# A helical minibinder against a Tissierellia ATP-binding protein

An arginine sits on a strand of the target, an ATP-binding protein from Tissierellia, in a patch otherwise rich in aspartates and hydrophobic side chains. The binder is a 94-residue minibinder with two main helices.

Target sequence: MLNFIVGPSGSGKTKWLIDEANKDKKSGNGNIVFIDCDDSHIFSLDHDVRLVNAKDYGITSLDKLFGFIFGIVSMDYDVEKIYIDGIYSVIEINCDMLCKFKDDVDAYCKKHNLKVFMGIDIPREKLCKHAIESSIELKVE

Starting binder sequence: GKYEKEFEKDLEKLFEYFSLKFESAIDRFEEKLKNLFEEFKEDLEDDDGGKDPEEIFEEAVEKYEEIVERFERRKEAIAKQFERVFEKIIEKYQ

Folding the sequences together gives this model.
Amino acid sequence: MLNFIVGPSGSGKTKWLIDEANKDKKSGNGNIVFIDCDDSHIFSLDHDVRLVNAKDYGITSLDKLFGFIFGIVSMDYDVEKIYIDGIYSVIEINCDMLCKFKDDVDAYCKKHNLKVFMGIDIPREKLCKHAIESSIELKVE
Amino acid sequence: GKYEKEFEKDLEKLFEYFSLKFESAIDRFEEKLKNLFEEFKEDLEDDDGGKDPEEIFEEAVEKYEEIVERFERRKEAIAKQFERVFEKIIEKYQ
Repeated sequence: MLNFIVGPSGSGKTKWLIDEANKDKKSGNGNIVFIDCDDSHIFSLDHDVRLVNAKDYGITSLDKLFGFIFGIVSMDYDVEKIYIDGIYSVIEINCDMLCKFKDDVDAYCKKHNLKVFMGIDIPREKLCKHAIESSIELKVE
Repeated sequence: GKYEKEFEKDLEKLFEYFSLKFESAIDRFEEKLKNLFEEFKEDLEDDDGGKDPEEIFEEAVEKYEEIVERFERRKEAIAKQFERVFEKIIEKYQ
């Protein structure tokens, strides 16, 4: 299932995603993928976590992000969890787009036993009902 | 000076981190090859599959080639990340 990590600026969304990825330490090509908008957090991630720079793959929309997720999991059957941070800095996202994206990803996750965690800037109360149910709200540090 | 010492520290961190990252990639590659070999042995012992040994061997070769290709792509990705981080370190101290 796709889970959104929500909270105001300074609530620690990036830290949460990094900390969770590091807790799940698995072989780099096997288990954990971390998708980020650049390489700035590379030293904060365990060397076994596969860091993916979204800009390398021209991910300029949620549809392209879904296509990338589908492609990477299809090429590597060992991927169990994907963490996504900073994507809102490289694409414009609204609630309707996120709800469609969640439906697409959820259908794929169920089929492939995949969990996805994604940080977003949209307040929790603006999300559709099923996205709210799958959100983790962070409070200020 | 102060900046020279920080630069050396950043370089040491870069090389140490990427050495570990390459080692991890090699370990996974070796694990995938080991798993392929075990699967190949099981397929040869399994009469229920209905496949002859030549088919089992050809399938194993195809899987081996895929594992090697994925490893090469992974090495290239790690090298690209190394280059970008190295360039950022150089820019920081210009």

All structures and effects here come from computation, and none from experiment.

## E31→S + R84→L

If you make E31→S + R84→L in the starting binder, predicted binding goes down. Each helix gives up a charged side chain, but neither design can be placed reliably on the target, so contacts cannot explain the drop. The starting design remains the current lead.

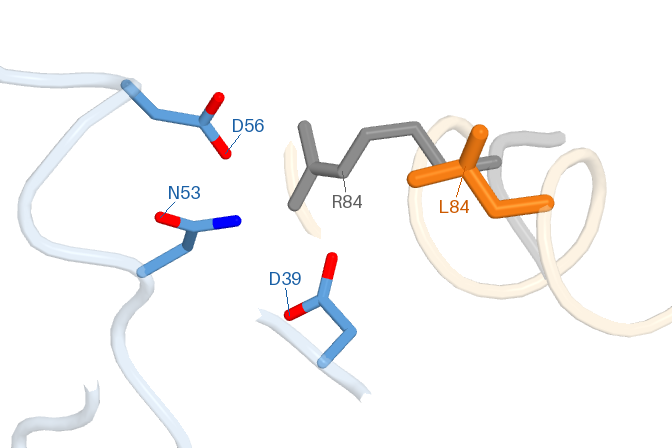
R84→L near target D39, N53 and D56, with the old side chain gray, the new one orange and target residues blue. Here and below, any dashes link polar atoms that lie close in one sampled model; only those that persist from model to model count as bonds in the text.

## R28→H + K32→M

The R28→H + K32→M variant, modelled with the target, appears to bind more strongly, and a defined pose emerges. On helix 1, H28 packs against and hydrogen-bonds to target N31 and D76, while M32 rests on target M75. A compact polar ring and a hydrophobic chain may fit here better than two long cations, though their effects cannot be separated. Both mutations are carried forward.

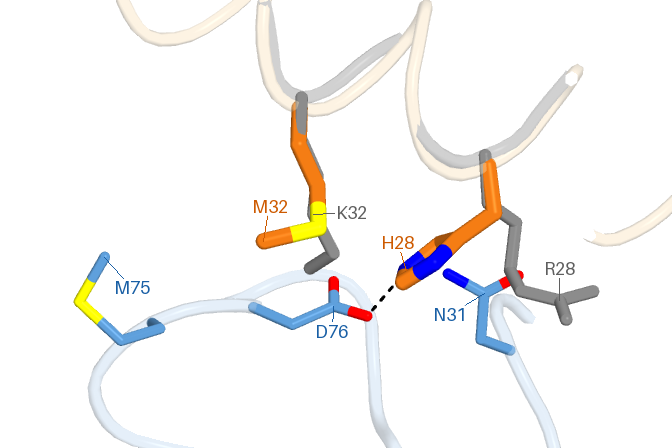
R28→H + K32→M with target N31, M75 and D76, the old binder superimposed on the new pose.

## L14→Y + L20→V

The L14→Y + L20→V variant's affinity is estimated to be far lower than the current lead's. On helix 1, L14 only grazes target F43, and L20 lies against target H47. The variant has no dependable pose. Tyrosine may crowd its surroundings, or the shorter valine may fall short of H47.

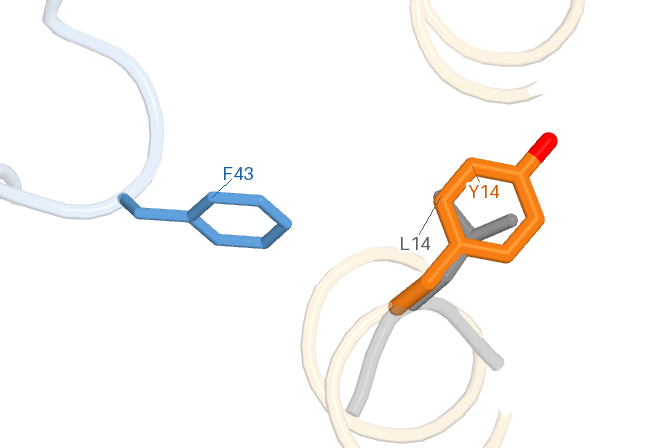
L14→Y beside target F43, the variant superimposed on the earlier design's pose.

## R84→K

Make R84→K, and predicted binding falls sharply. R84, on helix 2, forms salt bridges with target D39 and D56; with lysine, the binder's placement becomes uncertain. Since the charge is unchanged, I infer that arginine's reach and broad guanidinium group are what let it span these carboxylates.

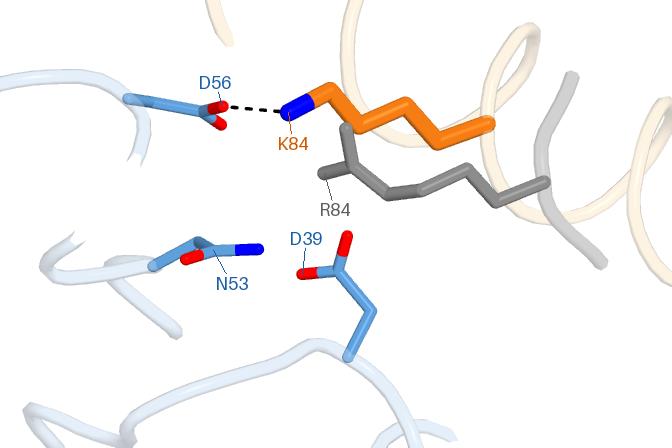
R84→K with target D39, N53 and D56.

## L20→I + R74→I + R84→A

Modelled in the complex, L20→I + R74→I + R84→A looks a much weaker binder, with no settled pose. Replacing binder R74 removes a positive charge pressed against target R50, which could help. But alanine cannot make R84's salt bridges, and isoleucine reshapes the side chain facing target H47. The lost bridges are a likely cause, although this trial does not isolate them.

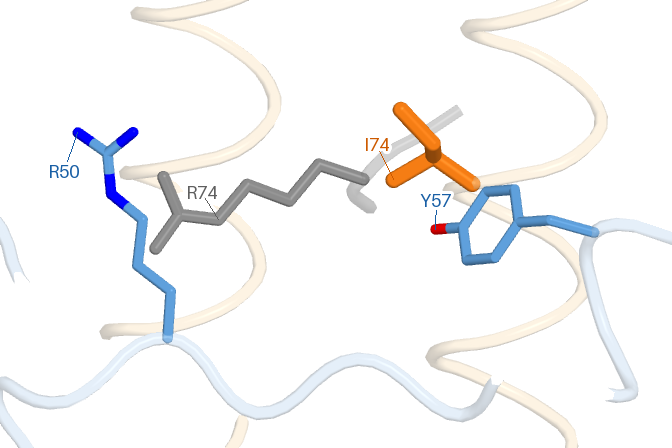
R74→I with target R50 and Y57.

## Y17→D + R73→N

Estimated affinity for Y17→D + R73→N is below the current lead's. Binder Y17 packs among target I42, F43 and H47 and hydrogen-bonds to the backbone of I42 and L45, while binder R73 leans on target Y57. The variant cannot be positioned with confidence. Aspartate lacks tyrosine's ring and reach, a plausible cause, but R73→N may contribute too.

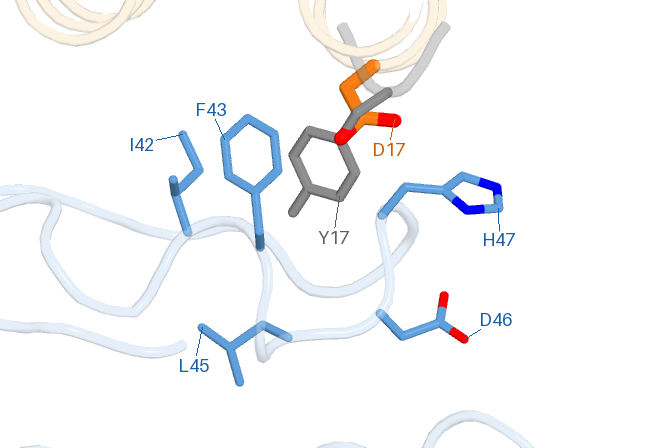
Y17→D with target I42, F43, L45, D46 and H47.

## F18→R

If you make F18→R, computed binding drops steeply. F18, on helix 1, sits against target I42, and the arginine variant has no reliable pose. The likely problem is a charged group where the target offers a hydrocarbon side chain.

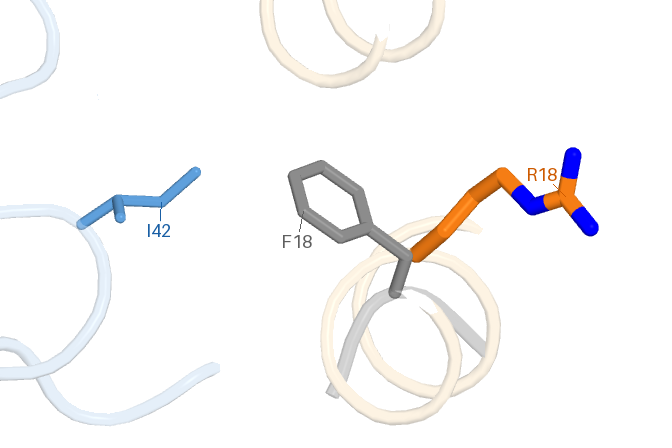
F18→R beside target I42.

## K80→S

The modelled K80→S variant seems a weaker binder. K80, on helix 2, only brushes target D56, so its contacts hardly explain why the pose becomes uncertain. One possibility is that serine, a poorer helix former, supports helix 2 less well.

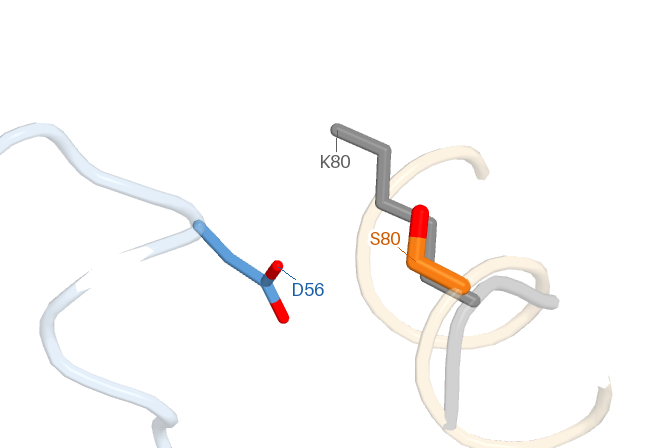
K80→S beside target D56.

## L20→K + A77→G

The affinity of L20→K + A77→G is estimated to be lower than the current lead's. Binder L20 and A77 touch target H47 and Y57 respectively, and the variant gives no trustworthy pose. Lysine adds a charge to a packing contact, while glycine removes a methyl group and may loosen helix 2. Either could be responsible.

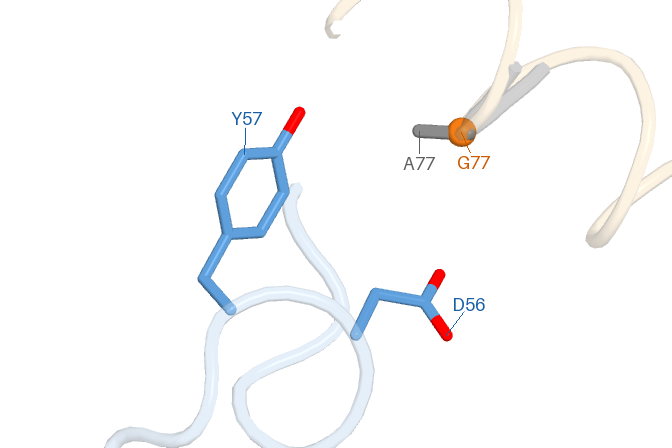
A77→G with target D56 and Y57.

## A77→E

Make A77→E, and predicted binding rises greatly. Alanine simply rests on target Y57; glutamate keeps that packing, hydrogen-bonds to Y57 and forms a salt bridge with target R50. A carboxylate probably suits this spot because it can serve both partners. Elsewhere, binder M32 gains contact with target D76 and binder N35 hydrogen-bonds to target D78, while binder Q81 loses its packing on target D39. This variant becomes the current lead.

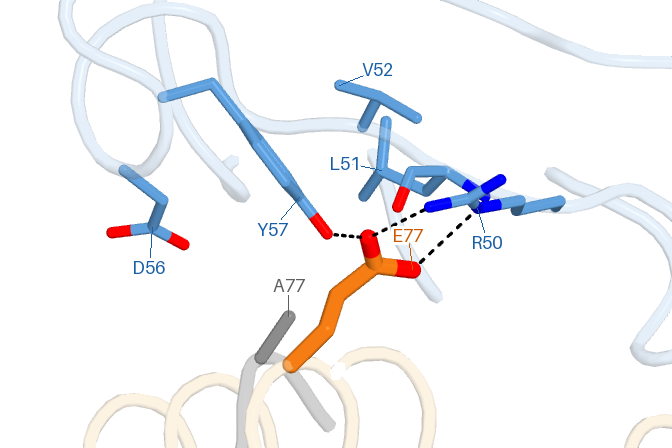
A77→E with target R50, L51, V52, D56 and Y57.

## R70→N + R73→I + R74→W

Modelled with the target, R70→N + R73→I + R74→W appears a stronger binder. Along helix 2, position 70 trades a hydrogen bond to the backbone of target G71 for bonds to target R50 and D76, still touching M75. I73 packs against target Y57 and M75, where arginine by now only skims Y57. W74 lies on target N31 and R50, removing the like charge beside R50.

Helix 1 adjusts as well: K21 gains packing on target H47 and H28 on target D78, M32 moves from target M75 and D76 to Y77, and N35 loses its bond to target D78. Less repulsion and fuller packing plausibly explain the gain, but no single mutation can claim it. All three are carried forward.

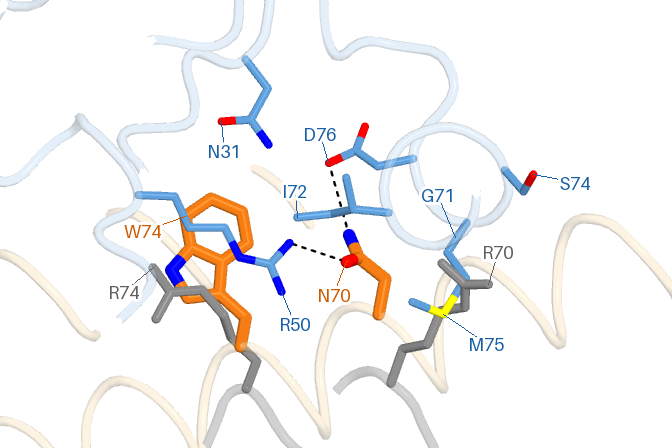
R70→N + R74→W with target residues including N31, R50, G71, M75 and D76.

## Q81→V

The Q81→V variant's estimated affinity is lower than the current lead's. Q81, on helix 2, now packs against target D39, I42 and L51 and hydrogen-bonds to the L51 backbone. Valine keeps the packing but has no amide to make that bond. This loss probably accounts for the decline, despite a new bond from binder K21 to the backbone of target H47.

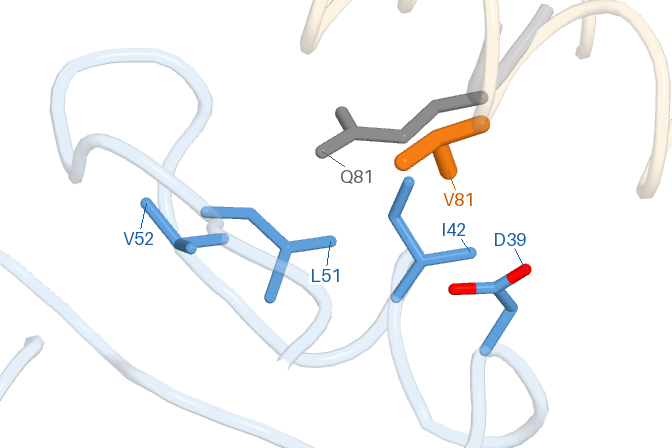
Q81→V with target D39, I42, L51 and V52.

## M32→I

If you make M32→I, binding is predicted to go down. Methionine lies against Y77 and D78 in a target loop, whereas isoleucine makes only glancing contact with D76 and D78. Binder E69 also loses target M75, and binder N70 its bond to target D76. The shorter, β-branched side chain seems to reach this loop poorly.

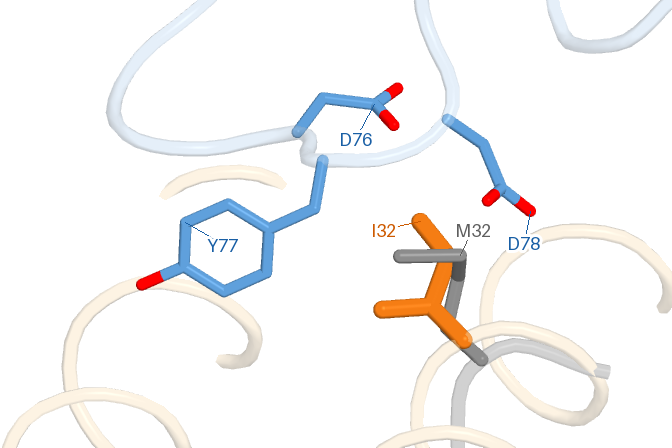
M32→I with target D76, Y77 and D78.

## K80→L

In the modelled complex, K80→L seems about as good a binder as the current lead, which is retained. Leucine, like lysine, scarcely meets target D56, so the charge appears dispensable. Both residues favor helices more than serine does, which fits a structural role for this position.

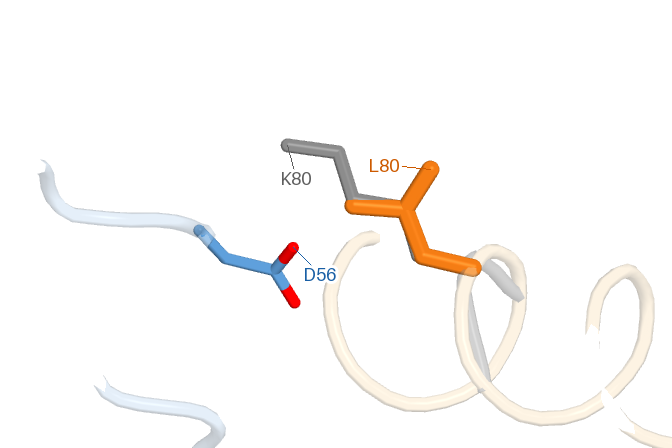
K80→L beside target D56.

## F18→M + K21→T + Q81→W

Affinity for F18→M + K21→T + Q81→W is estimated to be far below the current lead's, and the pose is no longer well defined. All three original residues pack around target I42, and K21 and Q81 also hydrogen-bond to the target backbone at V49 and L51 respectively. Methionine lacks the ring, threonine is short and tryptophan may be too bulky, but their shares of the loss are unknown.

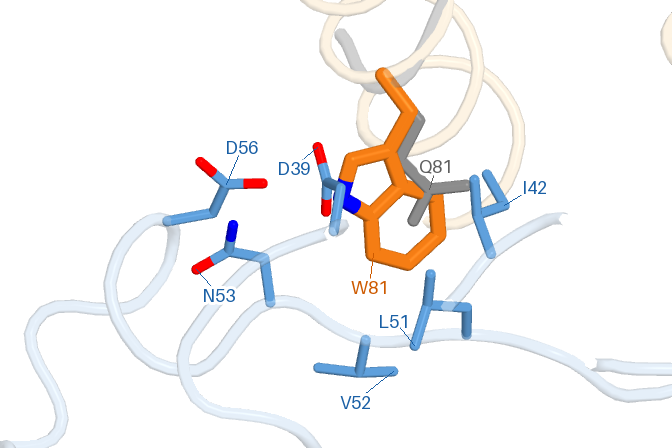
Q81→W with target residues including D39, I42 and L51, the variant superimposed on the earlier design's pose.

## K9→R + E31→R + E77→D

Make K9→R + E31→R + E77→D, and predicted binding stays about where it is. Binder position 9 has no lasting target contact either way, while R31 gains a salt bridge to target D78. Binder D77 keeps the packing and hydrogen bond with target Y57, but loses the R50 bridge and sits near the like charge of target D56. Gain and loss may cancel. The mutations are not kept.

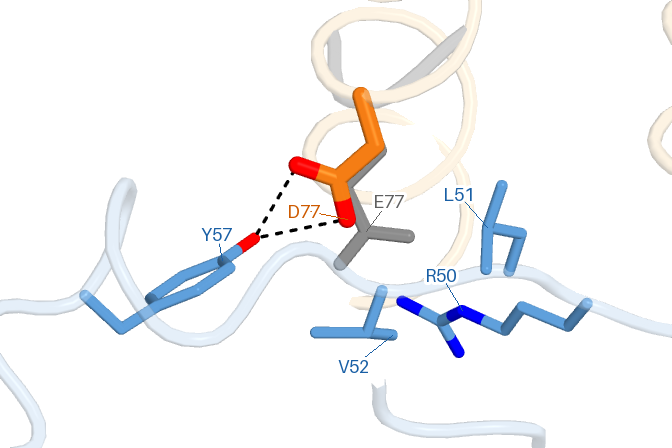
E77→D with target R50, L51, V52 and Y57.

## M32→H + E69→K

The M32→H + E69→K variant, as modelled, binds much like the current lead. H32 gives up target Y77 but packs on and hydrogen-bonds to target D78, which binder H28 no longer rests against. The new bond may offset the lost packing. K69 touches target M75 as glutamate does, suggesting that this contact is indifferent to charge. Neither mutation is kept.

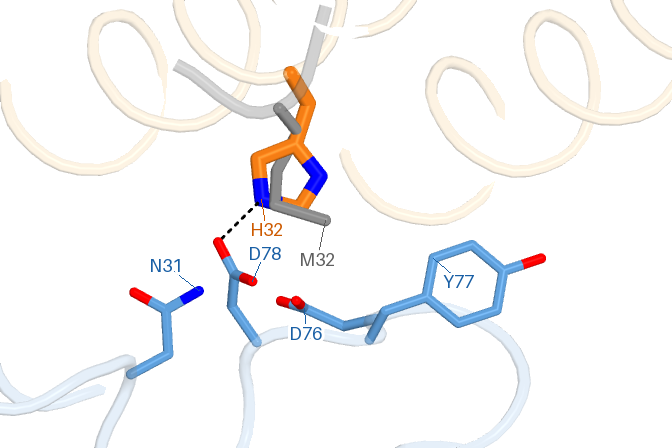
M32→H with target N31, D76, Y77 and D78.

## R28→H + K32→M + R70→N + R73→I + R74→W + A77→E

The best design overall carries these six mutations. It is predicted to bind far better than the start, with a confidently modelled interface.

Final binder sequence: GKYEKEFEKDLEKLFEYFSLKFESAIDHFEEMLKNLFEEFKEDLEDDDGGKDPEEIFEEAVEKYEEIVENFEIWKEEIAKQFERVFEKIIEKYQ

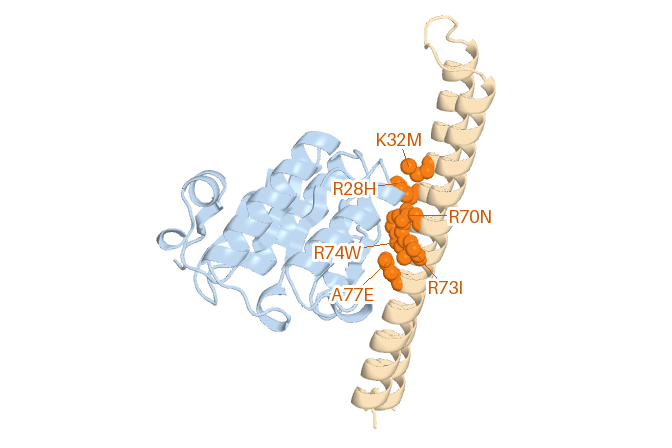
The whole final complex, with the target pale blue, the binder pale orange and side chains that differ from the start as orange spheres.

On helix 1, the predictions favor aromatic Y17 and F18 against the target's I42/F43 patch, with L20, K21 and S24 around target H47. For the target loop from D76 to D78, they favor histidine at binder position 28 and a side chain at 32 that reaches the loop, such as methionine or perhaps histidine.

On helix 2, they favor glutamate at 77 to engage target R50 and Y57, glutamine at 81 to bond to the backbone of target L51, and arginine at 84 to span target D39 and D56. Neutral, polar N70 and hydrophobic I73 and W74 are favored as a group over three arginines.

The predictions argue against arginine at binder position 18, isoleucine at 32, serine at 80, valine at 81 and even lysine at 84. Matching charge or hydrophobicity does not appear to be enough for this target: a side chain also needs the length and shape to meet its partner.